# Mutating a minibinder against a pRiA4b Orf3-like protein

The target is the plasmid pRiA4b Orf3-like domain-containing protein from Flavobacteriales.

Target sequence: MEKAFKFRVLIDTAEKQDVFRDIELKNNNSFLDLHNQIQEAFGFDNSEMASFYLSNEDWERGEEIALMDMGAGKQGPSRLMEDTAIHDIVEDQKQKILYVFDFLRMWTFFVEVAEIRDAEKNEEFPKISLSYGEAPDQNSKTAEDLFGTMNAYPDDDDSEKSDFDEPFEEEL

Starting binder: PARITREEFREVAEAFGAETREEASRLRYIIAYALFRKAPPDEDGRPSDRYSRETIREVVAELKEAARRRR

Folding the sequences together gives this model.
């Protein structure tokens, strides 16, 4: 008997209103399928890096399931989305997973397993079974000014290499 | 919240051999990703996108070492 998994996906915004989607997958769908469905459900263009993080009840990040290995440290991610089936990870209802899209803008989604049930015969997956609230524009969130792209500091185009350099001027 | 300095970015870029605009842009994503993985969560347990001077320093050092190991 194949199992169906309902994920409630809430996007984290500064607004007080909830915006969420329910996405249903079967047991042998992958986390890549979930990633693609989240992108479609919120109208995002799927153009940036993303990762899932298995979480505890306090939404603390645990094991990473990454879209791809970016080579950003001693070790790569423990799992890739395309190689990780839903049933390998999800065991119980109310299990919590973080999803982060675009590590410069840090679009964060709170994913919770809302239901595990037997799939009906000939039922098609994946699917978006509920949409609540208007999704934000993926470009509406401003990237943190880690590299000076959002800073209030002096002009950063005083050299031919401004794209490589942070917007930096004289030290005070 | 601290920023990566021009010198720190240049050091990482040199270690990775990043010379083009596209390579520098990709390196920005790598740095942001490494910072996110290193940084502790905020007080509410949510992922932090505000980084301390110490976290940036540690990530810069780790990225430079990672680049050396690839050679």
């Amino acid at each position: 008997m194949e199992k169906a998994f309902k994920f409630r996906v809430l996007i984290d915004t500064a607004e007080k209103q909830d915006v969420f989607r329910d996405i249903e997958l079967k047991n042998n769908n992958s986390f890549l399928d979930l990633h693609n469905q989240i992108q479609e459900a919120f109208g995002f263009d799927n153009s940036e890096m993303a990762s899932f993080y298995l979480s505890n009840e306090d939404w603390e990040r645990g094991e990473e399931i990454a879209l791809m290995d970016m080579g950003a440290g001693k070790q790569g991610p423990s799992r890739l989305m395309e190689d990780t089936a839903i049933h390998d990870i999800v065991e119980d209802q109310k299990q919590k997973i973080l999803y982060v899209f675009d590590f410069l803008r840090m679009w964060t989604f709170f994913v919770e397993v809302a239901e595990i049930r037997d799939a009906e015969k000939n039922e098609e997956f994946p699917k978006i079974s509920l949409s609540y609230g208007e999704a934000p524009d993926q470009n509406s969130k401003t990237a943190e000014d880690l590299f000076g792209t959002m800073n209030a500091y002096p002009d950063d185009d005083d050299s031919e290499k401004s794209d490589f350099d942070e917007p930096f001027e004289e030290e005070l | 919240p601290a920023r990566i300095t021009r010198e720190e970015f240049r050091e990482v870029a040199e270690a990775f051999g990043a010379e083009t605009r596209e390579e520098a842009s990709r390196l920005r994503y790598i740095i942001a990703y490494a910072l996110f993985r290193k940084a502790p969560p905020d007080e509410d347990g949510r992922p932090s996108d505000r980084y301390s001077r110490e976290t940036i320093r540690e990530v810069v050092a780790e990225l430079k070492e990672a680049a050396r190991r690839r050679r």

All structures, and all judgments of whether a mutation helps or harms binding, are computed rather than measured.

## Design 1: I to T at position 30

Binder I30, in helix 2, rests against target A72. Does mutation to T disrupt association?

Prediction: No, association is essentially unaffected. T30 only grazes target M70 and A72, suggesting that close packing here is dispensable. The starting binder remains the incumbent, the best design so far and the basis for the next.

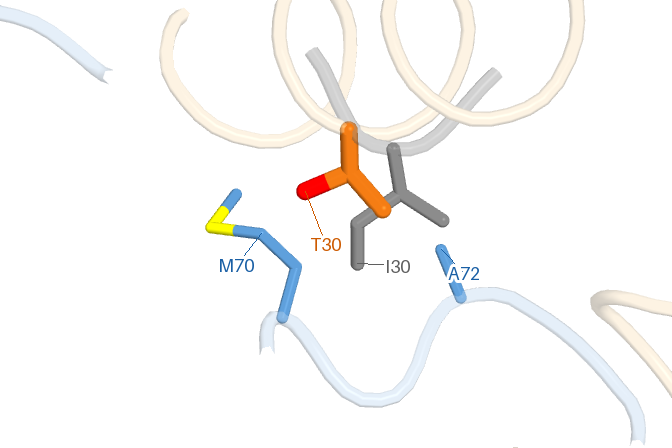
I to T at position 30, with the old side chain gray, the new one orange and target M70 and A72 blue. In every panel, a dashed line is a polar contact in that particular model; some don't hold up in repeat predictions, and the text doesn't count them.

## Design 2: R to Q at position 21

Binder R21, in helix 2, has no lasting target contact. After mutation to Q, how well does the binder bind?

Prediction: Probably about as well as before. Q21 also finds no partner, and binder D49 loses contact with target E144 at no apparent cost. The incumbent stays.

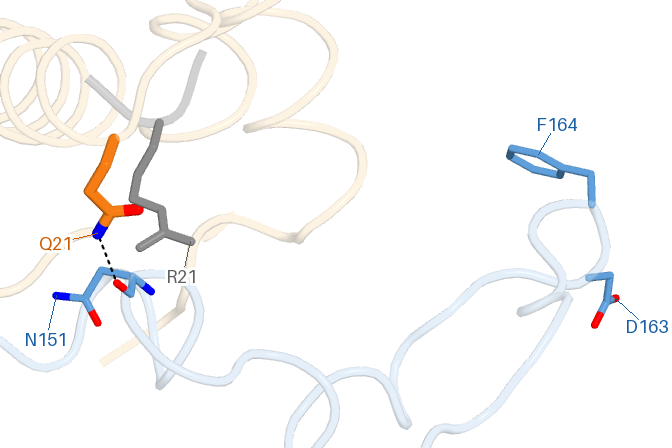
R to Q at position 21, with target N151, D163 and F164.

## Design 3: R to F at position 6

Binder R6, in helix 1, brushes target E166 and E169. Is F a gain-of-affinity mutation?

Prediction: No, affinity is about unchanged. F6 meets target M150 and binder I30 reaches target M70, but these contacts seem to add little. The incumbent stays.

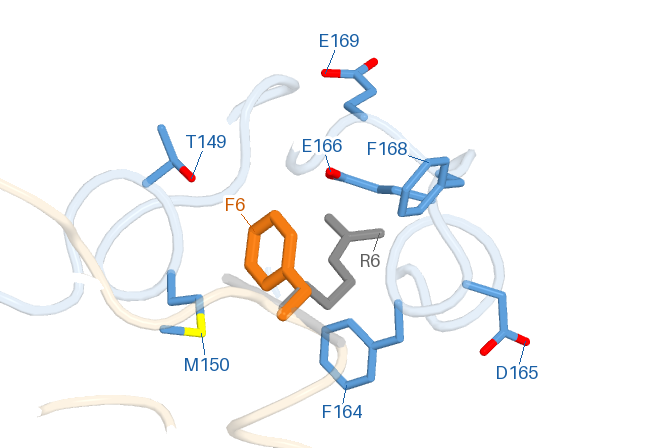
R to F at position 6, with target M150, E166 and E169.

## Design 4: F to D at position 36

Binder F36, in helix 2, nestles among target Y53, R61, V100, F103 and M106, and its backbone hydrogen-bonds to R61. Is it true that D would impair recognition?

Prediction: True, recognition would be severely impaired. No reliable binding pose emerges, probably because a short, charged side chain cannot fill this largely hydrophobic pocket. The mutation is dropped.

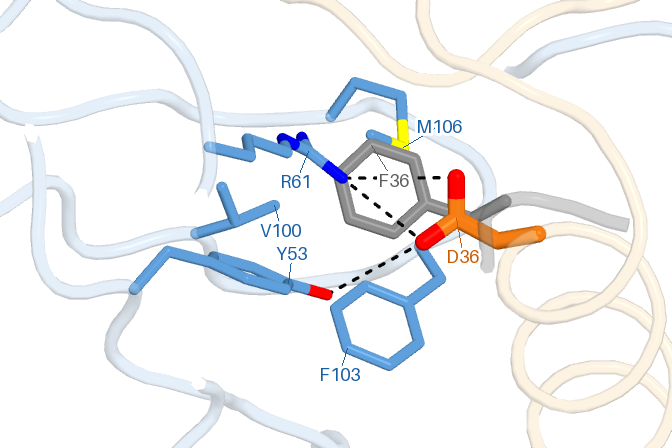
F to D at position 36, with target Y53, R61, V100, F103 and M106.

## Design 5: I to Y at position 4, R to W at position 28, F to Q at position 36

Binder loop residue I4 touches target L146 and F147, with a backbone hydrogen bond to L146. In binder helix 2, R28 also touches target F147, while F36 fills its pocket. Do Y, W and Q, respectively, disrupt association?

Prediction: Yes, association is badly disrupted. The binder cannot be placed with confidence. Losing the ring at position 36 could again suffice, though the other mutations may contribute. None is kept.

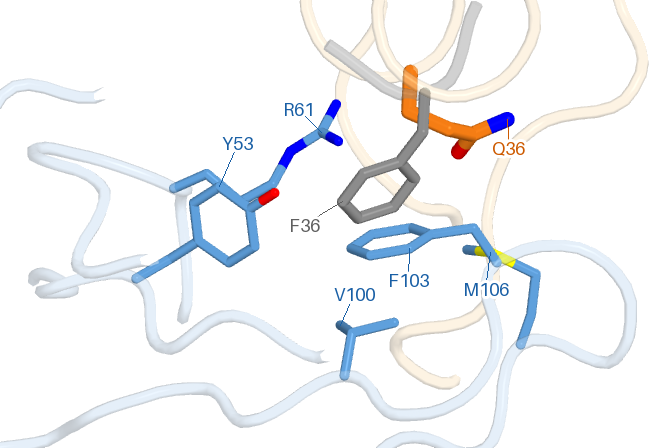
F to Q at position 36, laid onto the earlier pose, with target Y53, V100 and F103.

## Design 6: I to W at position 4, T to Q at position 20, R to F at position 28

Binder I4 and R28 both lean on target F147, while binder loop residue T20 has no regular partner. After these mutations, how well does the binder bind?

Prediction: Probably less well than before. The pose is uncertain, so contacts cannot explain the loss. Bulky rings may crowd target F147, but no mutation is tested alone. The incumbent stays.

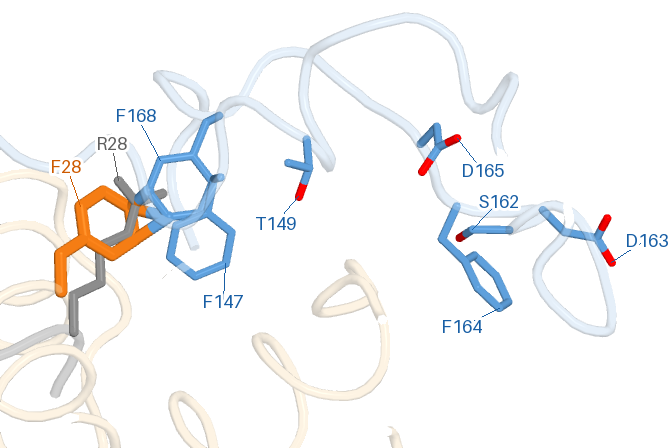
R to F at position 28, with target F147, T149 and F164.

## Design 7: Y to F at position 29

Binder Y29, in helix 2, hydrogen-bonds to target E48 and lies against L104. Does mutation to F gain affinity?

Prediction: No, affinity is about the same. In a shifted pose, F29 touches both target residues without the hydrogen bond, so the hydroxyl appears to contribute little. The incumbent stays.

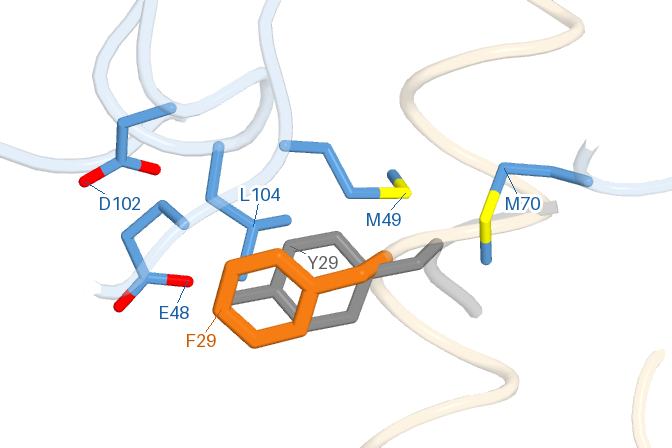
Y to F at position 29, with target E48 and L104.

## Design 8: T to F at position 20

Binder T20 makes no persistent target contact from its loop. Is it true that F would impair recognition?

Prediction: Not true; recognition stays steady. F20 is equally unengaged, which probably explains why its bulk is tolerated. The mutation is not kept.

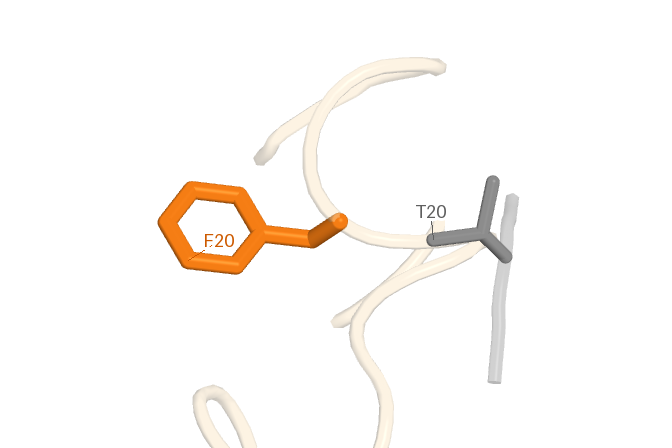
T to F at position 20, with the old binder laid onto the new pose and no target residue near enough to draw.

## Design 9: Y to K at position 29

Binder Y29 still contacts target E48 and L104. Does mutation to K disrupt association?

Prediction: No, association is strongly promoted. K29 forms a salt bridge with target E48. The pose shifts, binder I30 reaches target M70, and binder D49 stops packing against target E144. Since F makes little difference here, the positive charge is the likely advantage. This design becomes the incumbent.

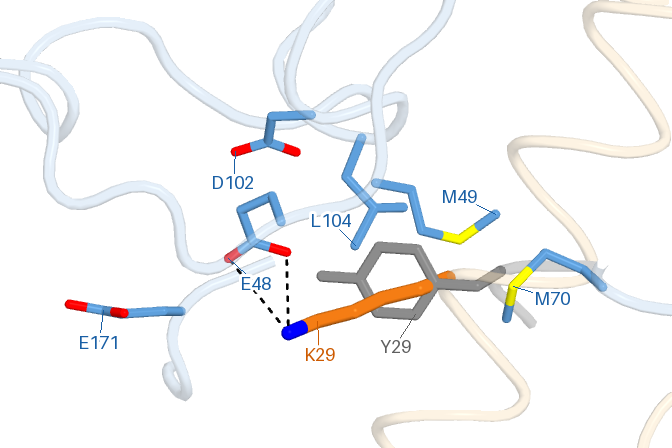
Y to K at position 29, with target E48, M70 and L104.

## Design 10: E to R at position 19, D to N at position 49, A to V at position 66

In the binder's loops, E19 lacks a stable partner and D49 sits near the like-charged target E144. A66, in binder helix 3, skims target G71 and G73. After these mutations, how well does the binder bind?

Prediction: Probably better than before. N49 hydrogen-bonds to the target's L104 backbone and touches M106 and E144, V66 meets target G73 and K74, and R19 stays free. As the pose shifts, target R61 trades a hydrogen bond with binder A39 for a salt bridge with binder D42. Less repulsion and fuller packing may both help, but their effects cannot be separated. All three mutations enter the incumbent.

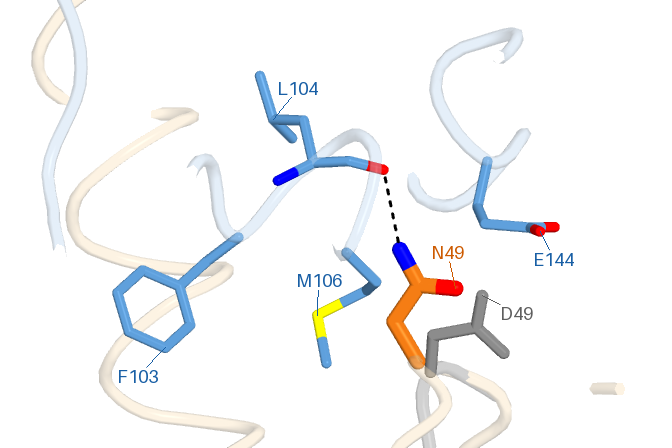
D to N at position 49, with target L104, M106 and E144.

## Design 11: P to S at position 47

Binder loop residue P47 sits against target V100 and T108. Is S a gain-of-affinity mutation?

Prediction: No, it reduces affinity. S47 holds no lasting contact, the pose moves, and binder I30 and Y33 leave target A72. Proline probably supplies both nonpolar packing and loop stiffness. The incumbent stays.

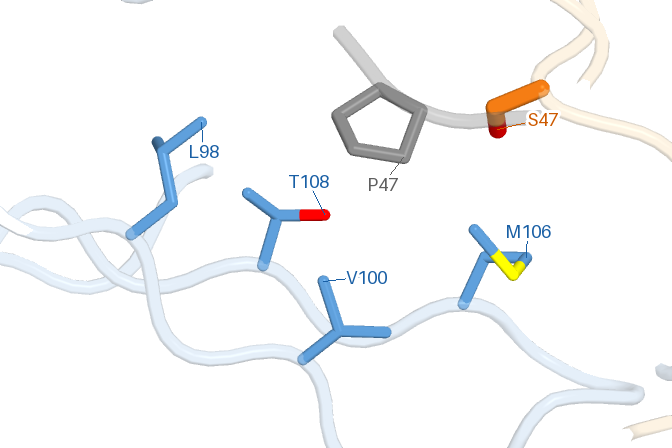
P to S at position 47, with target V100 and T108.

## Design 12: I to L at position 30

Binder I30 now touches target M70 and A72. Is it true that L would impair recognition?

Prediction: Not true; recognition holds steady. L30 keeps both contacts, although some packing is lost elsewhere. As with T, the position seems tolerant. The incumbent stays.

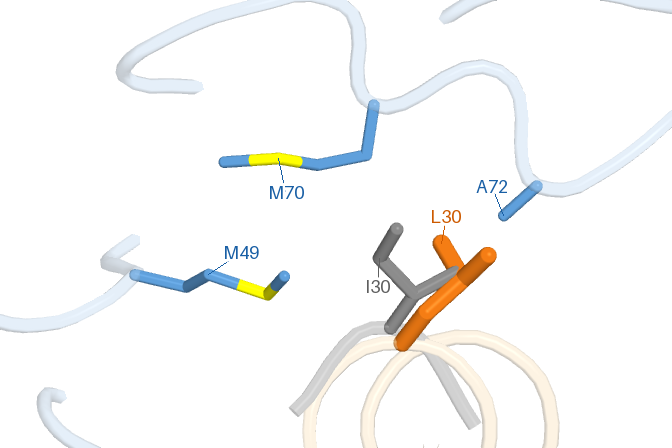
I to L at position 30, with target M49, M70 and A72.

## Design 13: S to A at position 48

Binder loop residue S48 lightly contacts target M106. Does mutation to A disrupt association?

Prediction: No, association is much the same. Despite a shifted pose, A48 makes the same glancing contact, suggesting that the hydroxyl is unnecessary. The incumbent stays.

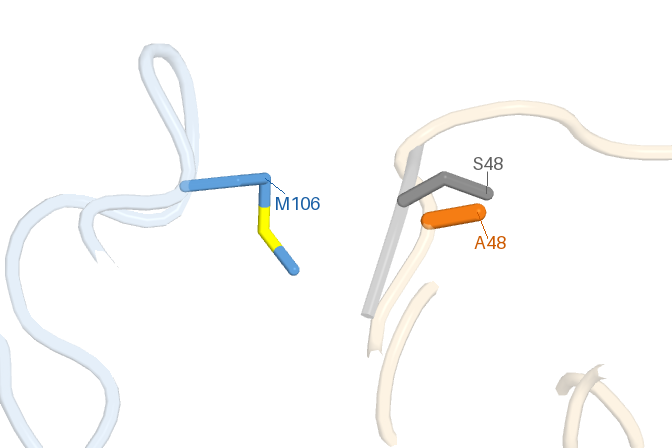
S to A at position 48, with target M106.

## Design 14: F to L at position 16

Binder F16, in helix 1, just reaches target G71. After mutation to L, how well does the binder bind?

Prediction: Probably about as well as before. That contact fades, as does a salt bridge between binder E65 and target K74, so neither seems essential. The incumbent stays.

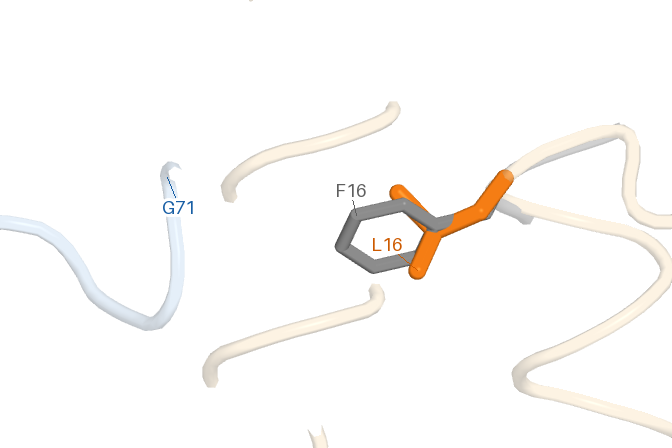
F to L at position 16, with target G71.

## Design 15: Y to R at position 33, D to E at position 42, G to L at position 45

Binder Y33, in helix 2, lies among target M49, M70, A72 and F103 and hydrogen-bonds to E64. In the following loop, D42 pairs with target R61, and G45 skirts target D58, W59, L98 and F110. Do these mutations gain affinity?

Prediction: No, they greatly reduce affinity. R33 forms a salt bridge with target E64 but loses A72, as do binder I30 and A34. Binder E42 and L45 find no steady partners. Arginine may suit this largely nonpolar site poorly, though the loop mutations could share the blame. None is kept.

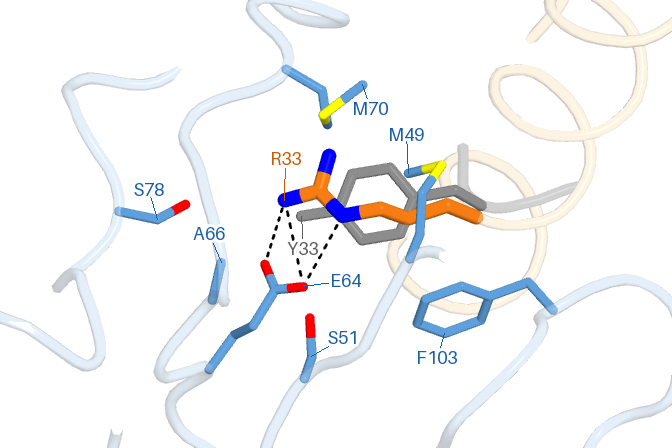
Y to R at position 33, with target M49, E64, M70 and F103.

## Design 16: E to P at position 43

Binder loop residue E43 has no consistent target contact. Is it true that P would impair recognition?

Prediction: Not true; recognition would improve. P43 only grazes target D58 and E60. However, the backbones of binder A39 and P40 now hydrogen-bond to target R61, replacing its salt bridge with binder D42, and binder P41 meets target E60. Proline may shape the loop while removing a negative charge near an acidic patch. This design becomes the incumbent.

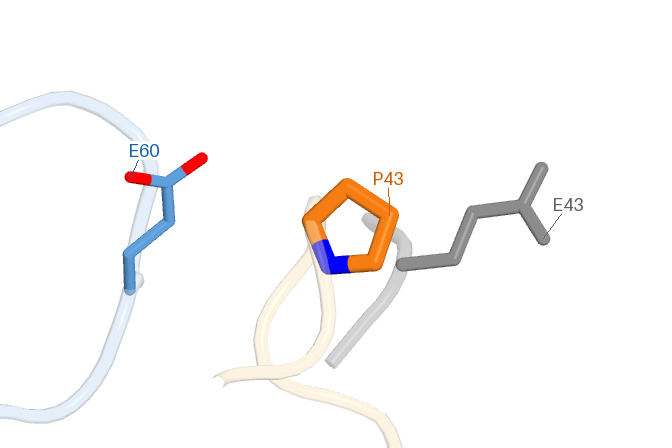
E to P at position 43, with target E60.

## Design 17: A to L at position 24, Y to R at position 33, G to S at position 45

Binder A24, in helix 2, brushes target Y153 and P154. Binder Y33 occupies its site beside target E64, and binder G45 shares a backbone hydrogen bond with target W59. Do these mutations disrupt association?

Prediction: Yes, association is severely disrupted. L24 meets target P154, while S45 touches target W59 and bonds to the D58 backbone. In the shifted pose, R33 pairs with target E64 but loses M70 and A72. A second large loss with R33 casts suspicion on it, although it is never tested alone. The incumbent stays.

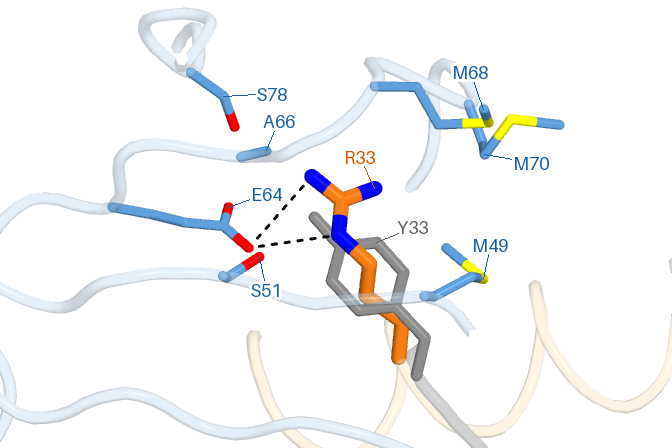
Y to R at position 33, with target M49, E64 and M70.

## The final binder and what the target favors

Design 16 is the overall best, carrying the new residues R19, K29, P43, N49 and V66. Its interface is modelled confidently, and it is predicted to bind far better than the start.

Final binder: PARITREEFREVAEAFGARTREEASRLRKIIAYALFRKAPPDPDGRPSNRYSRETIREVVAELKEVARRRR

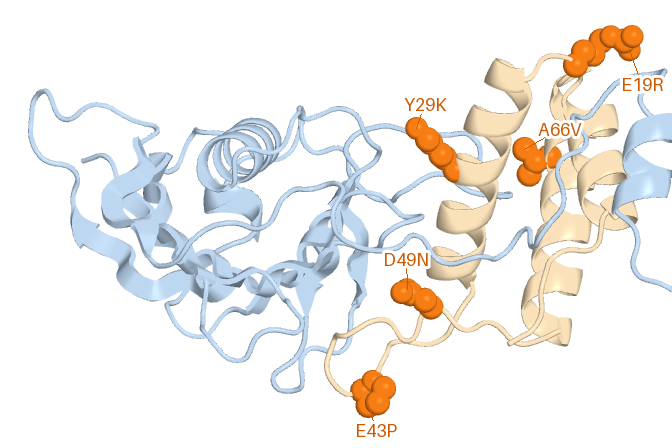
The final complex, with the target pale blue, the binder pale orange and side chains that differ from the start as orange spheres.

The predictions favor an interface centered on binder helix 2: aromatic F36 in the target pocket around Y53, V100 and F103, positive K29 opposite target E48, and probably aromatic Y33 beside target M70 and E64. In the following loop, they favor proline at positions 43 and 47, with backbone hydrogen bonds to target R61. Neutral N49 near target E144, nonpolar V66 near target G73, and R19, which pairs with target D156 in the final model, are supported only as a group.

The predictions argue against polar replacements for binder F36 or P47 and, less certainly, against R at position 33 or large aromatics at positions 4 and 28 together. Binder positions 6, 16, 20, 21, 30 and 48 tolerate the single mutations tried, with no predicted gain.